# Mutations in a nanobody designed against a ribosomal subunit interface protein

The target was the ribosomal subunit interface protein of Oceanimonas, possibly one domain of it.

Target sequence: MSIAITSHVIDITPAIRERIESRFEKLNRRQIALITPHVVIQKEGLNYQVEASAGLPGETLFAQAEDENLYAAINDLGQKLERQLTRYAEKPLAQRSQTAQPVAEQEEE

Starting nanobody (both chains numbered sequentially): EVQLQASGGGLVQPGGSLRLSCAASGIISSIRLMSWYRQAPGKQREVVATIFRSGATAYQDSVEGRFTISRDMAKNTVYLQMNSLKPEDTAVYFCNAISIREGITHYWGQGTQVTVSS

The predicted pose of the binder on its target:
Amino acid sequence: MSIAITSHVIDITPAIRERIESRFEKLNRRQIALITPHVVIQKEGLNYQVEASAGLPGETLFAQAEDENLYAAINDLGQKLERQLTRYAEKPLAQRSQTAQPVAEQEEE
Amino acid sequence: EVQLQASGGGLVQPGGSLRLSCAASGIISSIRLMSWYRQAPGKQREVVATIFRSGATAYQDSVEGRFTISRDMAKNTVYLQMNSLKPEDTAVYFCNAISIREGITHYWGQGTQVTVSS
Repeated sequence: MSIAITSHVIDITPAIRERIESRFEKLNRRQIALITPHVVIQKEGLNYQVEASAGLPGETLFAQAEDENLYAAINDLGQKLERQLTRYAEKPLAQRSQTAQPVAEQEEE
Repeated sequence: EVQLQASGGGLVQPGGSLRLSCAASGIISSIRLMSWYRQAPGKQREVVATIFRSGATAYQDSVEGRFTISRDMAKNTVYLQMNSLKPEDTAVYFCNAISIREGITHYWGQGTQVTVSS
């Protein structure tokens, strides 16, 4: 899976890329094609902020995580994406494609 | 909360260009990214271009190099410049914004028809 990674604060090392790719490879187990997966890394104050988007049939996954430790933020991001993809996959297929999705459910809020 | 007003669709010949606009209003400080989707007849709606609040952009493979997403921060408006249009680009185009104010929420604009036909 090719994942675009944009960083506004640090160079993307092979270790950082591998961690991000590892989290996305778990998503691939669902065999649902992710369209244009993209991770953005910023820093706000002392925290790294990581965001991800990936297209799905009919909607977009989006997750955000923050931590002073970049790898912890990436791990949290991955967990949030996994939960969202699980909820998407558990919807009836007709429901996933019928109408615009008005609200994505979030646990961190 | 957030309202999106999309415009700029129309009829154009193959090889032509169109520029779509999506103006955001309301509580826009919580918007983390905006996207253009399209839905062709009988198909599922799909994302074609995304711009993050940071300025980072992403494109579907079929439009990369032909479409450009951009924004005007002063007007809170996102644009989709569509060049080298093909009949396959014919669809209703929708603007979408993702906000994190009270959980992750999608806001949708009205669709604007783009038709590429000779």

All structures and binding outcomes here were computed and would need testing in the laboratory.

## Round 1: A56→L

The CDR2 mutation A56→L gave a poorer predicted binder than the starting design. Alanine had rested on target T6, whereas leucine lay against target H8 and V40. Binder Y37 lost some contact with target E59 and T60, suggesting that the extra bulk disturbed the fit elsewhere.

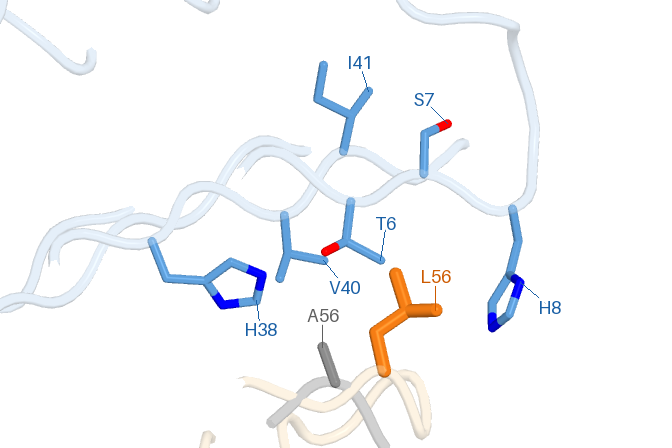
A56→L beside target T6, H8 and V40, with the old side chain gray, the new one orange and target residues blue. These views use one predicted model apiece and draw its polar contacts as dashes; a bond that most other predictions lack is treated as absent in the text.

## Round 2: F52→G + I100→L

With F52→G + I100→L, predicted affinity fell sharply. No reliable binding arrangement emerged. In CDR2, F52 had covered target strand residues H38, V40 and S53, while I100 in CDR3 only grazed the target. Removing the ring is the likelier cause, although the mutations were not separated.

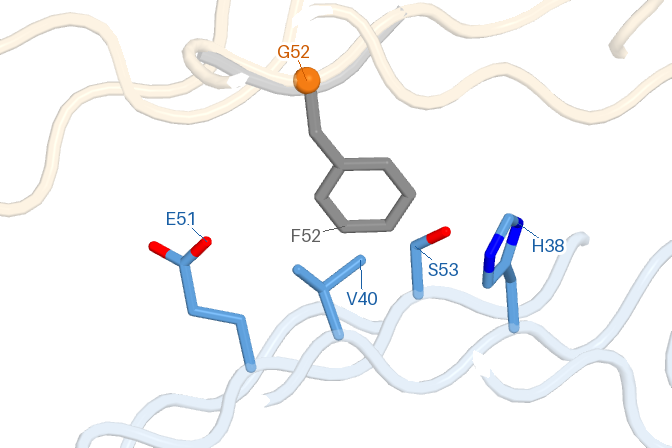
F52→G overlaid on the earlier pose, with target H38, V40, E51 and S53.

## Round 3: R32→K

R32→K, in CDR1, was strongly disfavored by the calculation. Arginine had formed a salt bridge with target E51, hydrogen-bonded to Q49 and leaned on F62. The lysine variant could not be placed with confidence, so positive charge alone appeared insufficient. Arginine's reach and flat, hydrogen-bonding guanidinium group may both matter.

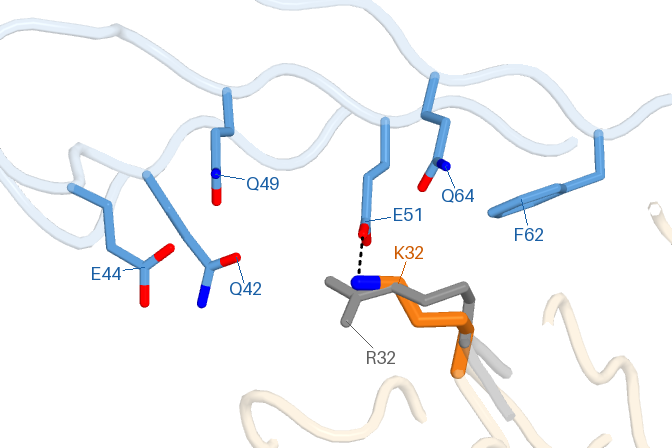
R32→K near target Q49, E51 and F62.

## Round 4: I100→M + G103→A

The CDR3 pair I100→M + G103→A scored level with the starting design and was not kept. Both original residues had only brushed the target. Methionine settled against target Q64, alanine met target Q106, and binder I98 gained contact with target T60, all without evident benefit.

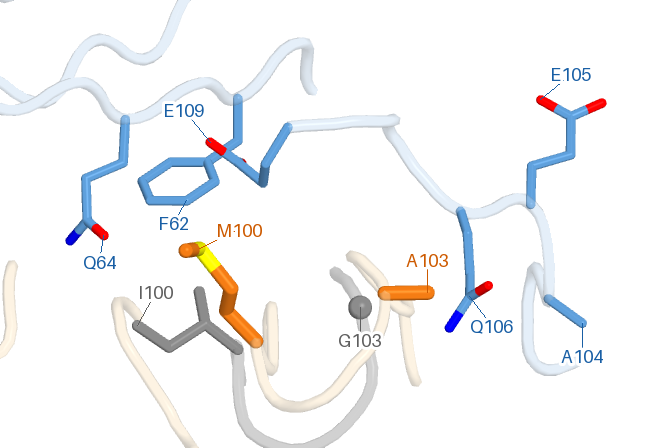
I100→M + G103→A near target F62, Q64 and Q106.

## Round 5: G103→P

G103→P was expected to be a weaker binder. Like alanine, proline made fuller contact with target Q106 than glycine had. Contacts were gained elsewhere too, though binder Q44 left target S97. These changes do not readily explain the decline, but proline's rigid backbone may have strained CDR3.

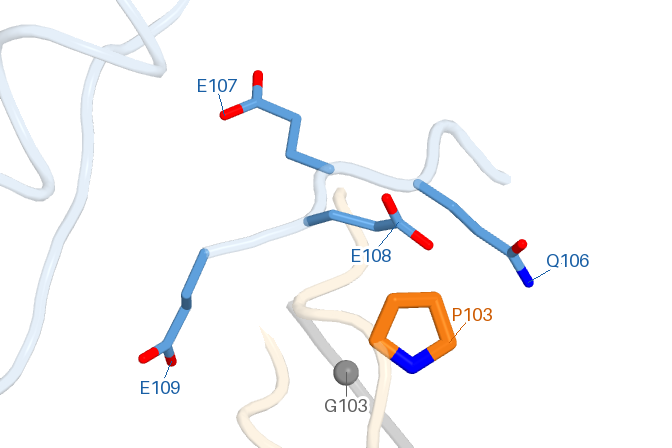
G103→P beside target Q106 and E107.

## Round 6: S54→V + I104→V

S54→V + I104→V left predicted affinity about the same, and the starting design stayed. In CDR2, valine lost serine's hydrogen bond to target H8 but lay against H8 and Q42. In CDR3, V104 retained contact with target F62 and added a backbone hydrogen bond to E107. Gains and losses may have canceled.

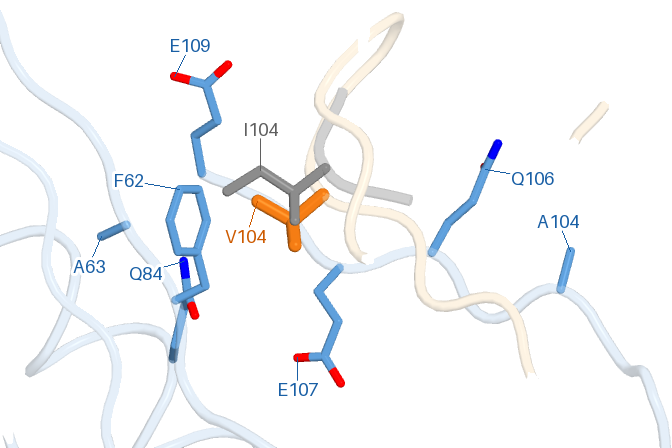
I104→V near target F62, Q84 and E107.

## Round 7: I98→E

The CDR3 mutation I98→E made a much poorer predicted binder. Isoleucine had sat against the ring of target F62, and with glutamate no dependable complex was modelled. Burying a charge against this nonpolar surface would probably cost hydration with little in return.

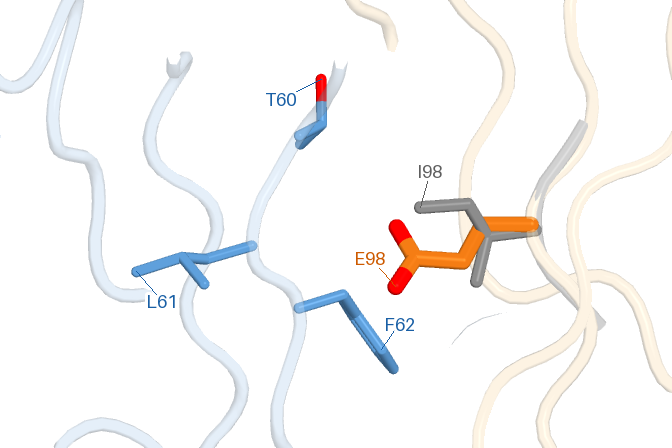
I98→E overlaid on the earlier pose, with target T60, L61 and F62.

## Round 8: H106→N

Predicted affinity rose greatly with H106→N in CDR3, and this variant became the best design so far. Histidine had only skimmed target T60, V103 and A104. Asparagine fitted against target E59 and T60 and hydrogen-bonded to the T60 backbone, which plausibly suited its compact amide.

The nanobody also shifted on the target. Framework Y37 traded packing against target E59 for a hydrogen bond to its backbone, and framework V47 met target I35 and G55. Binder R32 lost its bond to target Q49, and binder Q44 left target S97. The gain may therefore reflect the whole rearrangement.

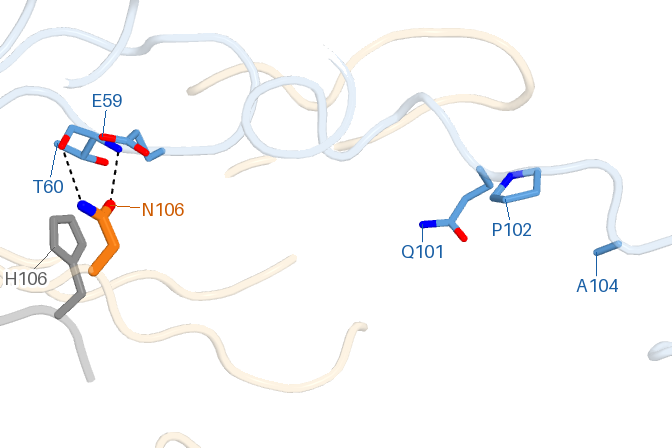
H106→N beside target E59 and T60.

## Round 9: I98→V + E102→K

I98→V + E102→K, both in CDR3, scored above the H106→N design and was carried forward. Valine preserved the nonpolar contact that isoleucine now made with target T60 and F62. Neither residue at position 102 touched the target consistently, and binder S54 lost contact with target Q42. The contacts do not explain the gain, and neither mutation can be credited alone.

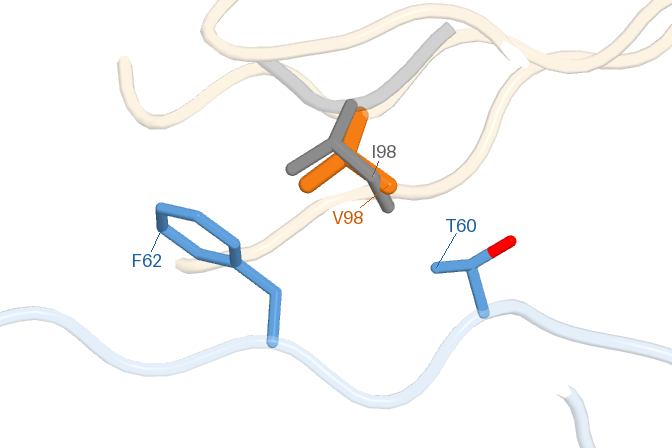
I98→V beside target T60 and F62.

## Round 10: A58→N

A58→N, in CDR2, was favored by the calculation and joined the best design so far. Alanine had simply rested on target H38. Asparagine kept that contact, reached target T36 and hydrogen-bonded to H38, while binder F52 lost contact with target A52. A polar partner for the histidine probably supplied the advantage.

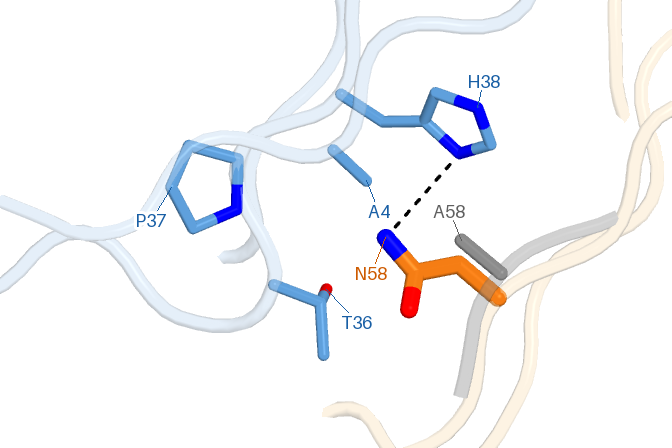
A58→N near target T36 and H38.

## Round 11: N106→Q

N106→Q was predicted to bind about as well as the best design so far and was not adopted. The longer amide gave up contact with target E59 but kept the hydrogen bond to the T60 backbone, apparently the more important feature. Framework R45 gained hydrogen bonds to target G58, while binder F52, I100 and I104 lost some packing.

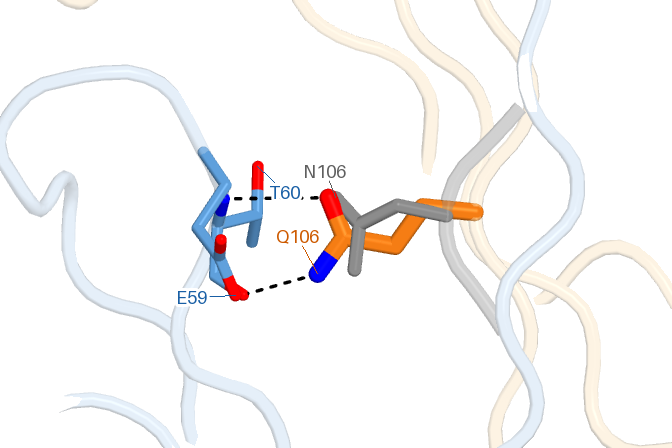
N106→Q beside target E59 and T60.

## Round 12: N58→P

Predicted affinity fell with N58→P. Proline still touched target H38 but could not hydrogen-bond to it, and no longer reached target T36. New contacts from binder R45 and F52 did not compensate, consistent with a need for a polar group here.

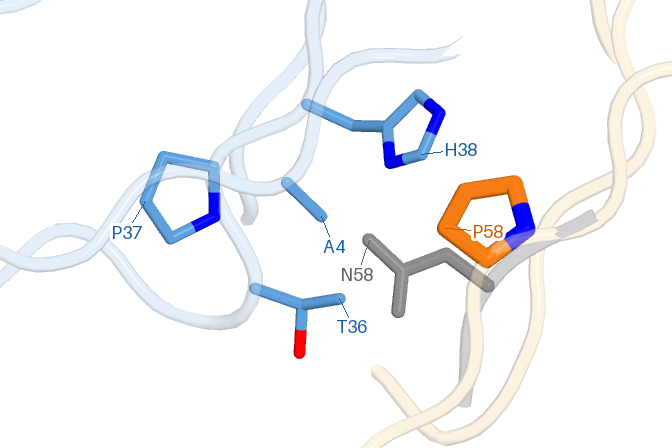
N58→P near target T36 and H38.

## Round 13: A56→Q

A56→Q scored far below the best design so far. Glutamine kept alanine's contact with target T6 and extended to H8 and V40, while binder S54 lost both its hydrogen bond and its packing with H8. Binder I104 also left target Q84. Together with leucine in round 1, this suggested that larger side chains crowd the site, whether polar or not.

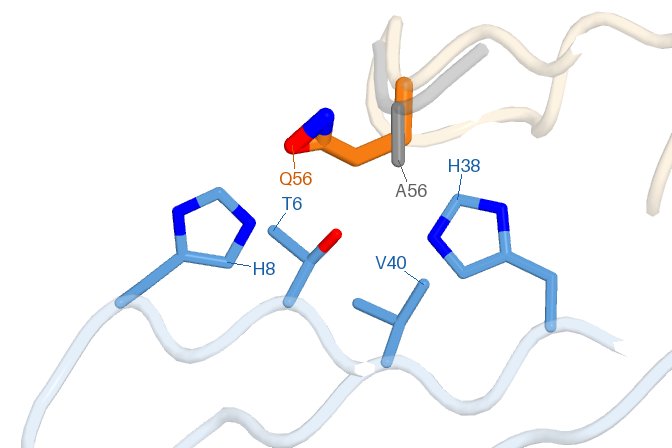
A56→Q among target T6, H8, H38 and V40.

## Round 14: S54→F + Y59→S

The CDR2 pair S54→F + Y59→S was expected to be a weaker binder. Phenylalanine lay against target Q42, abandoning serine's hydrogen bond and packing with H8. Tyrosine and serine at position 59 both only grazed target T36. Losing H8 altogether, unlike valine in round 6, may have mattered, but Y59→S could also have contributed.

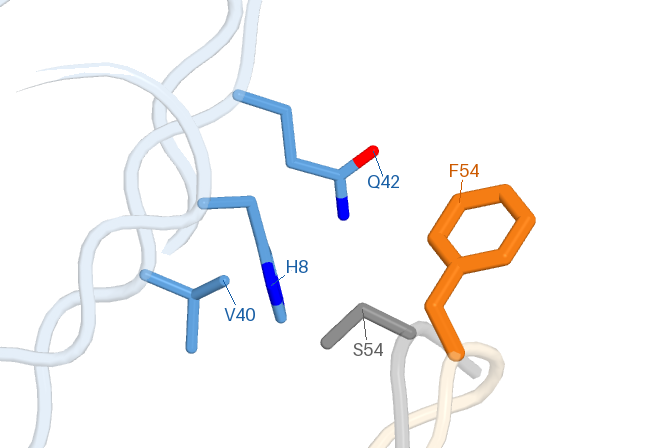
S54→F near target H8, V40 and Q42.

## Round 15: T57→N

T57→N, in CDR2, made no appreciable difference to predicted affinity and was set aside. Both residues made only marginal contact with target H38, which may explain the tolerance. Binder N58 gained a hydrogen bond to target T36, and framework W108 met target E59, without a clear effect.

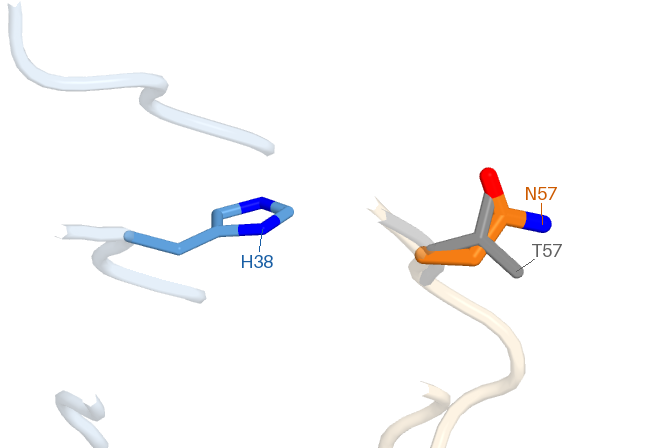
T57→N beside target H38.

## Round 16: N58→D

N58→D scored alongside the best design so far, which kept its asparagine. Aspartate retained the packing and hydrogen bond with target H38 but lost T36, and binder F52 lost contact with target E51. Since alanine and proline both scored below asparagine, the H38 bond appeared to matter more than charge or contact with T36.

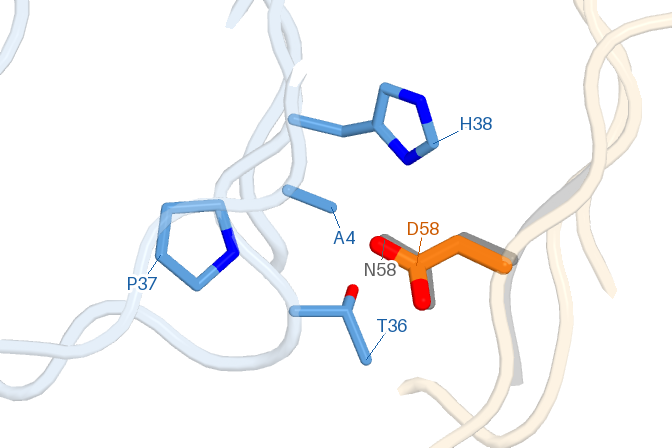
N58→D near target T36 and H38.

## Round 17: N106→L

N106→L was disfavored by the calculation. Leucine covered target E59 and T60 as asparagine had, but could not hydrogen-bond to the T60 backbone. Its main chain bonded to target E105 instead. Several of the accompanying changes had also occurred harmlessly with glutamine, pointing to the missing amide as the probable cause.

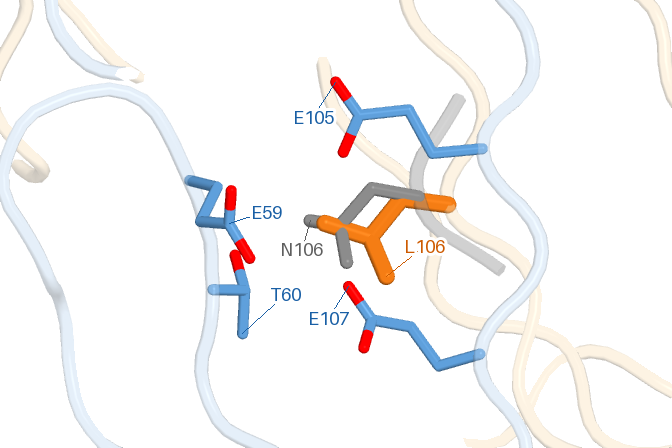
N106→L near target E59, T60 and E105.

## Round 18: F52→Q

F52→Q was expected to be a much weaker binder. Phenylalanine had spanned target H38, V40, E51 and S53, whereas glutamine only touched V40 and hydrogen-bonded to S53. The nanobody moved, losing the hydrogen bonds from its S54 to target H8 and from its N58 to target H38. As round 2 had suggested, the broad ring probably anchored CDR2.

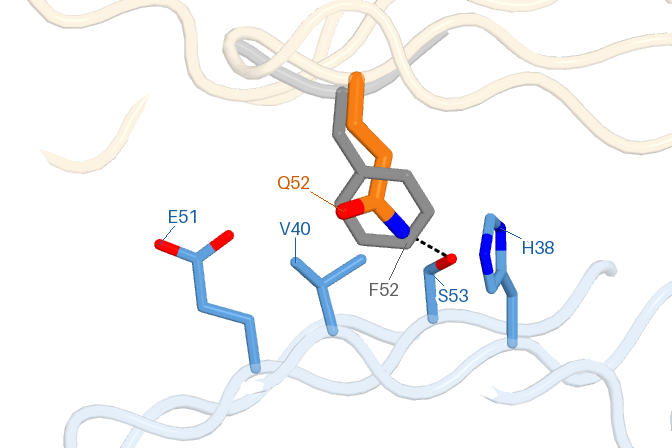
F52→Q among target H38, V40, E51 and S53.

## Final design

The best design overall came from round 10 and carried A58→N + I98→V + E102→K + H106→N. It was a far better predicted binder than the starting nanobody, with a confidently modelled interface.

Final sequence: EVQLQASGGGLVQPGGSLRLSCAASGIISSIRLMSWYRQAPGKQREVVATIFRSGATNYQDSVEGRFTISRDMAKNTVYLQMNSLKPEDTAVYFCNAVSIRKGITNYWGQGTQVTVSS

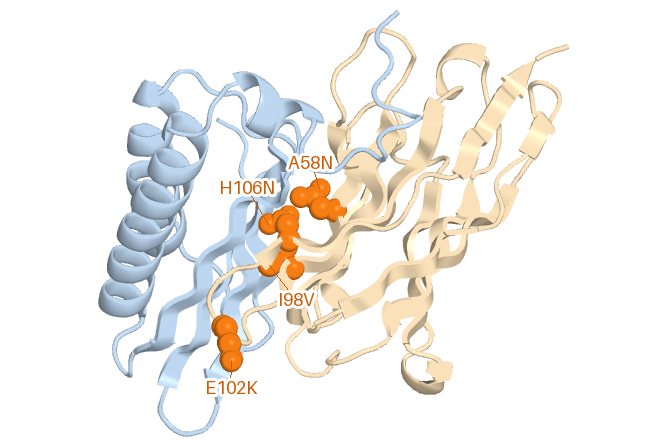
The final complex, with the target pale blue, the binder pale orange and side chains that differ from the start as orange spheres.

## What the predictions favor against this target

The predictions favored nonpolar cover over the target's strands, flanked by well-placed polar groups. Binder F52 supplied an aromatic ring across target H38, V40 and S53. Target F62 was surrounded by binder L33, V98, I100 and I104, with valine or isoleucine suiting position 98. Binder R32 also lay against F62 and paired with target E51, a role lysine did not fill.

Target T60 called for hydrogen bonds. An amide at binder position 106, asparagine or glutamine, bonded to its backbone, and binder Y37 and N96, neither of them varied, also bonded to T60. Target H38 was best served by asparagine or aspartate at binder position 58. Near target T6 and H8, alanine was preferred at binder position 56, while serine at 54 was replaced only in paired mutations, leaving its importance less certain.

The calculations argued against removing the ring at binder position 52, enlarging 56, placing a negative charge at 98, using leucine at 106, or introducing proline at 58 or 103. Extra contacts alone did not reliably raise predicted affinity.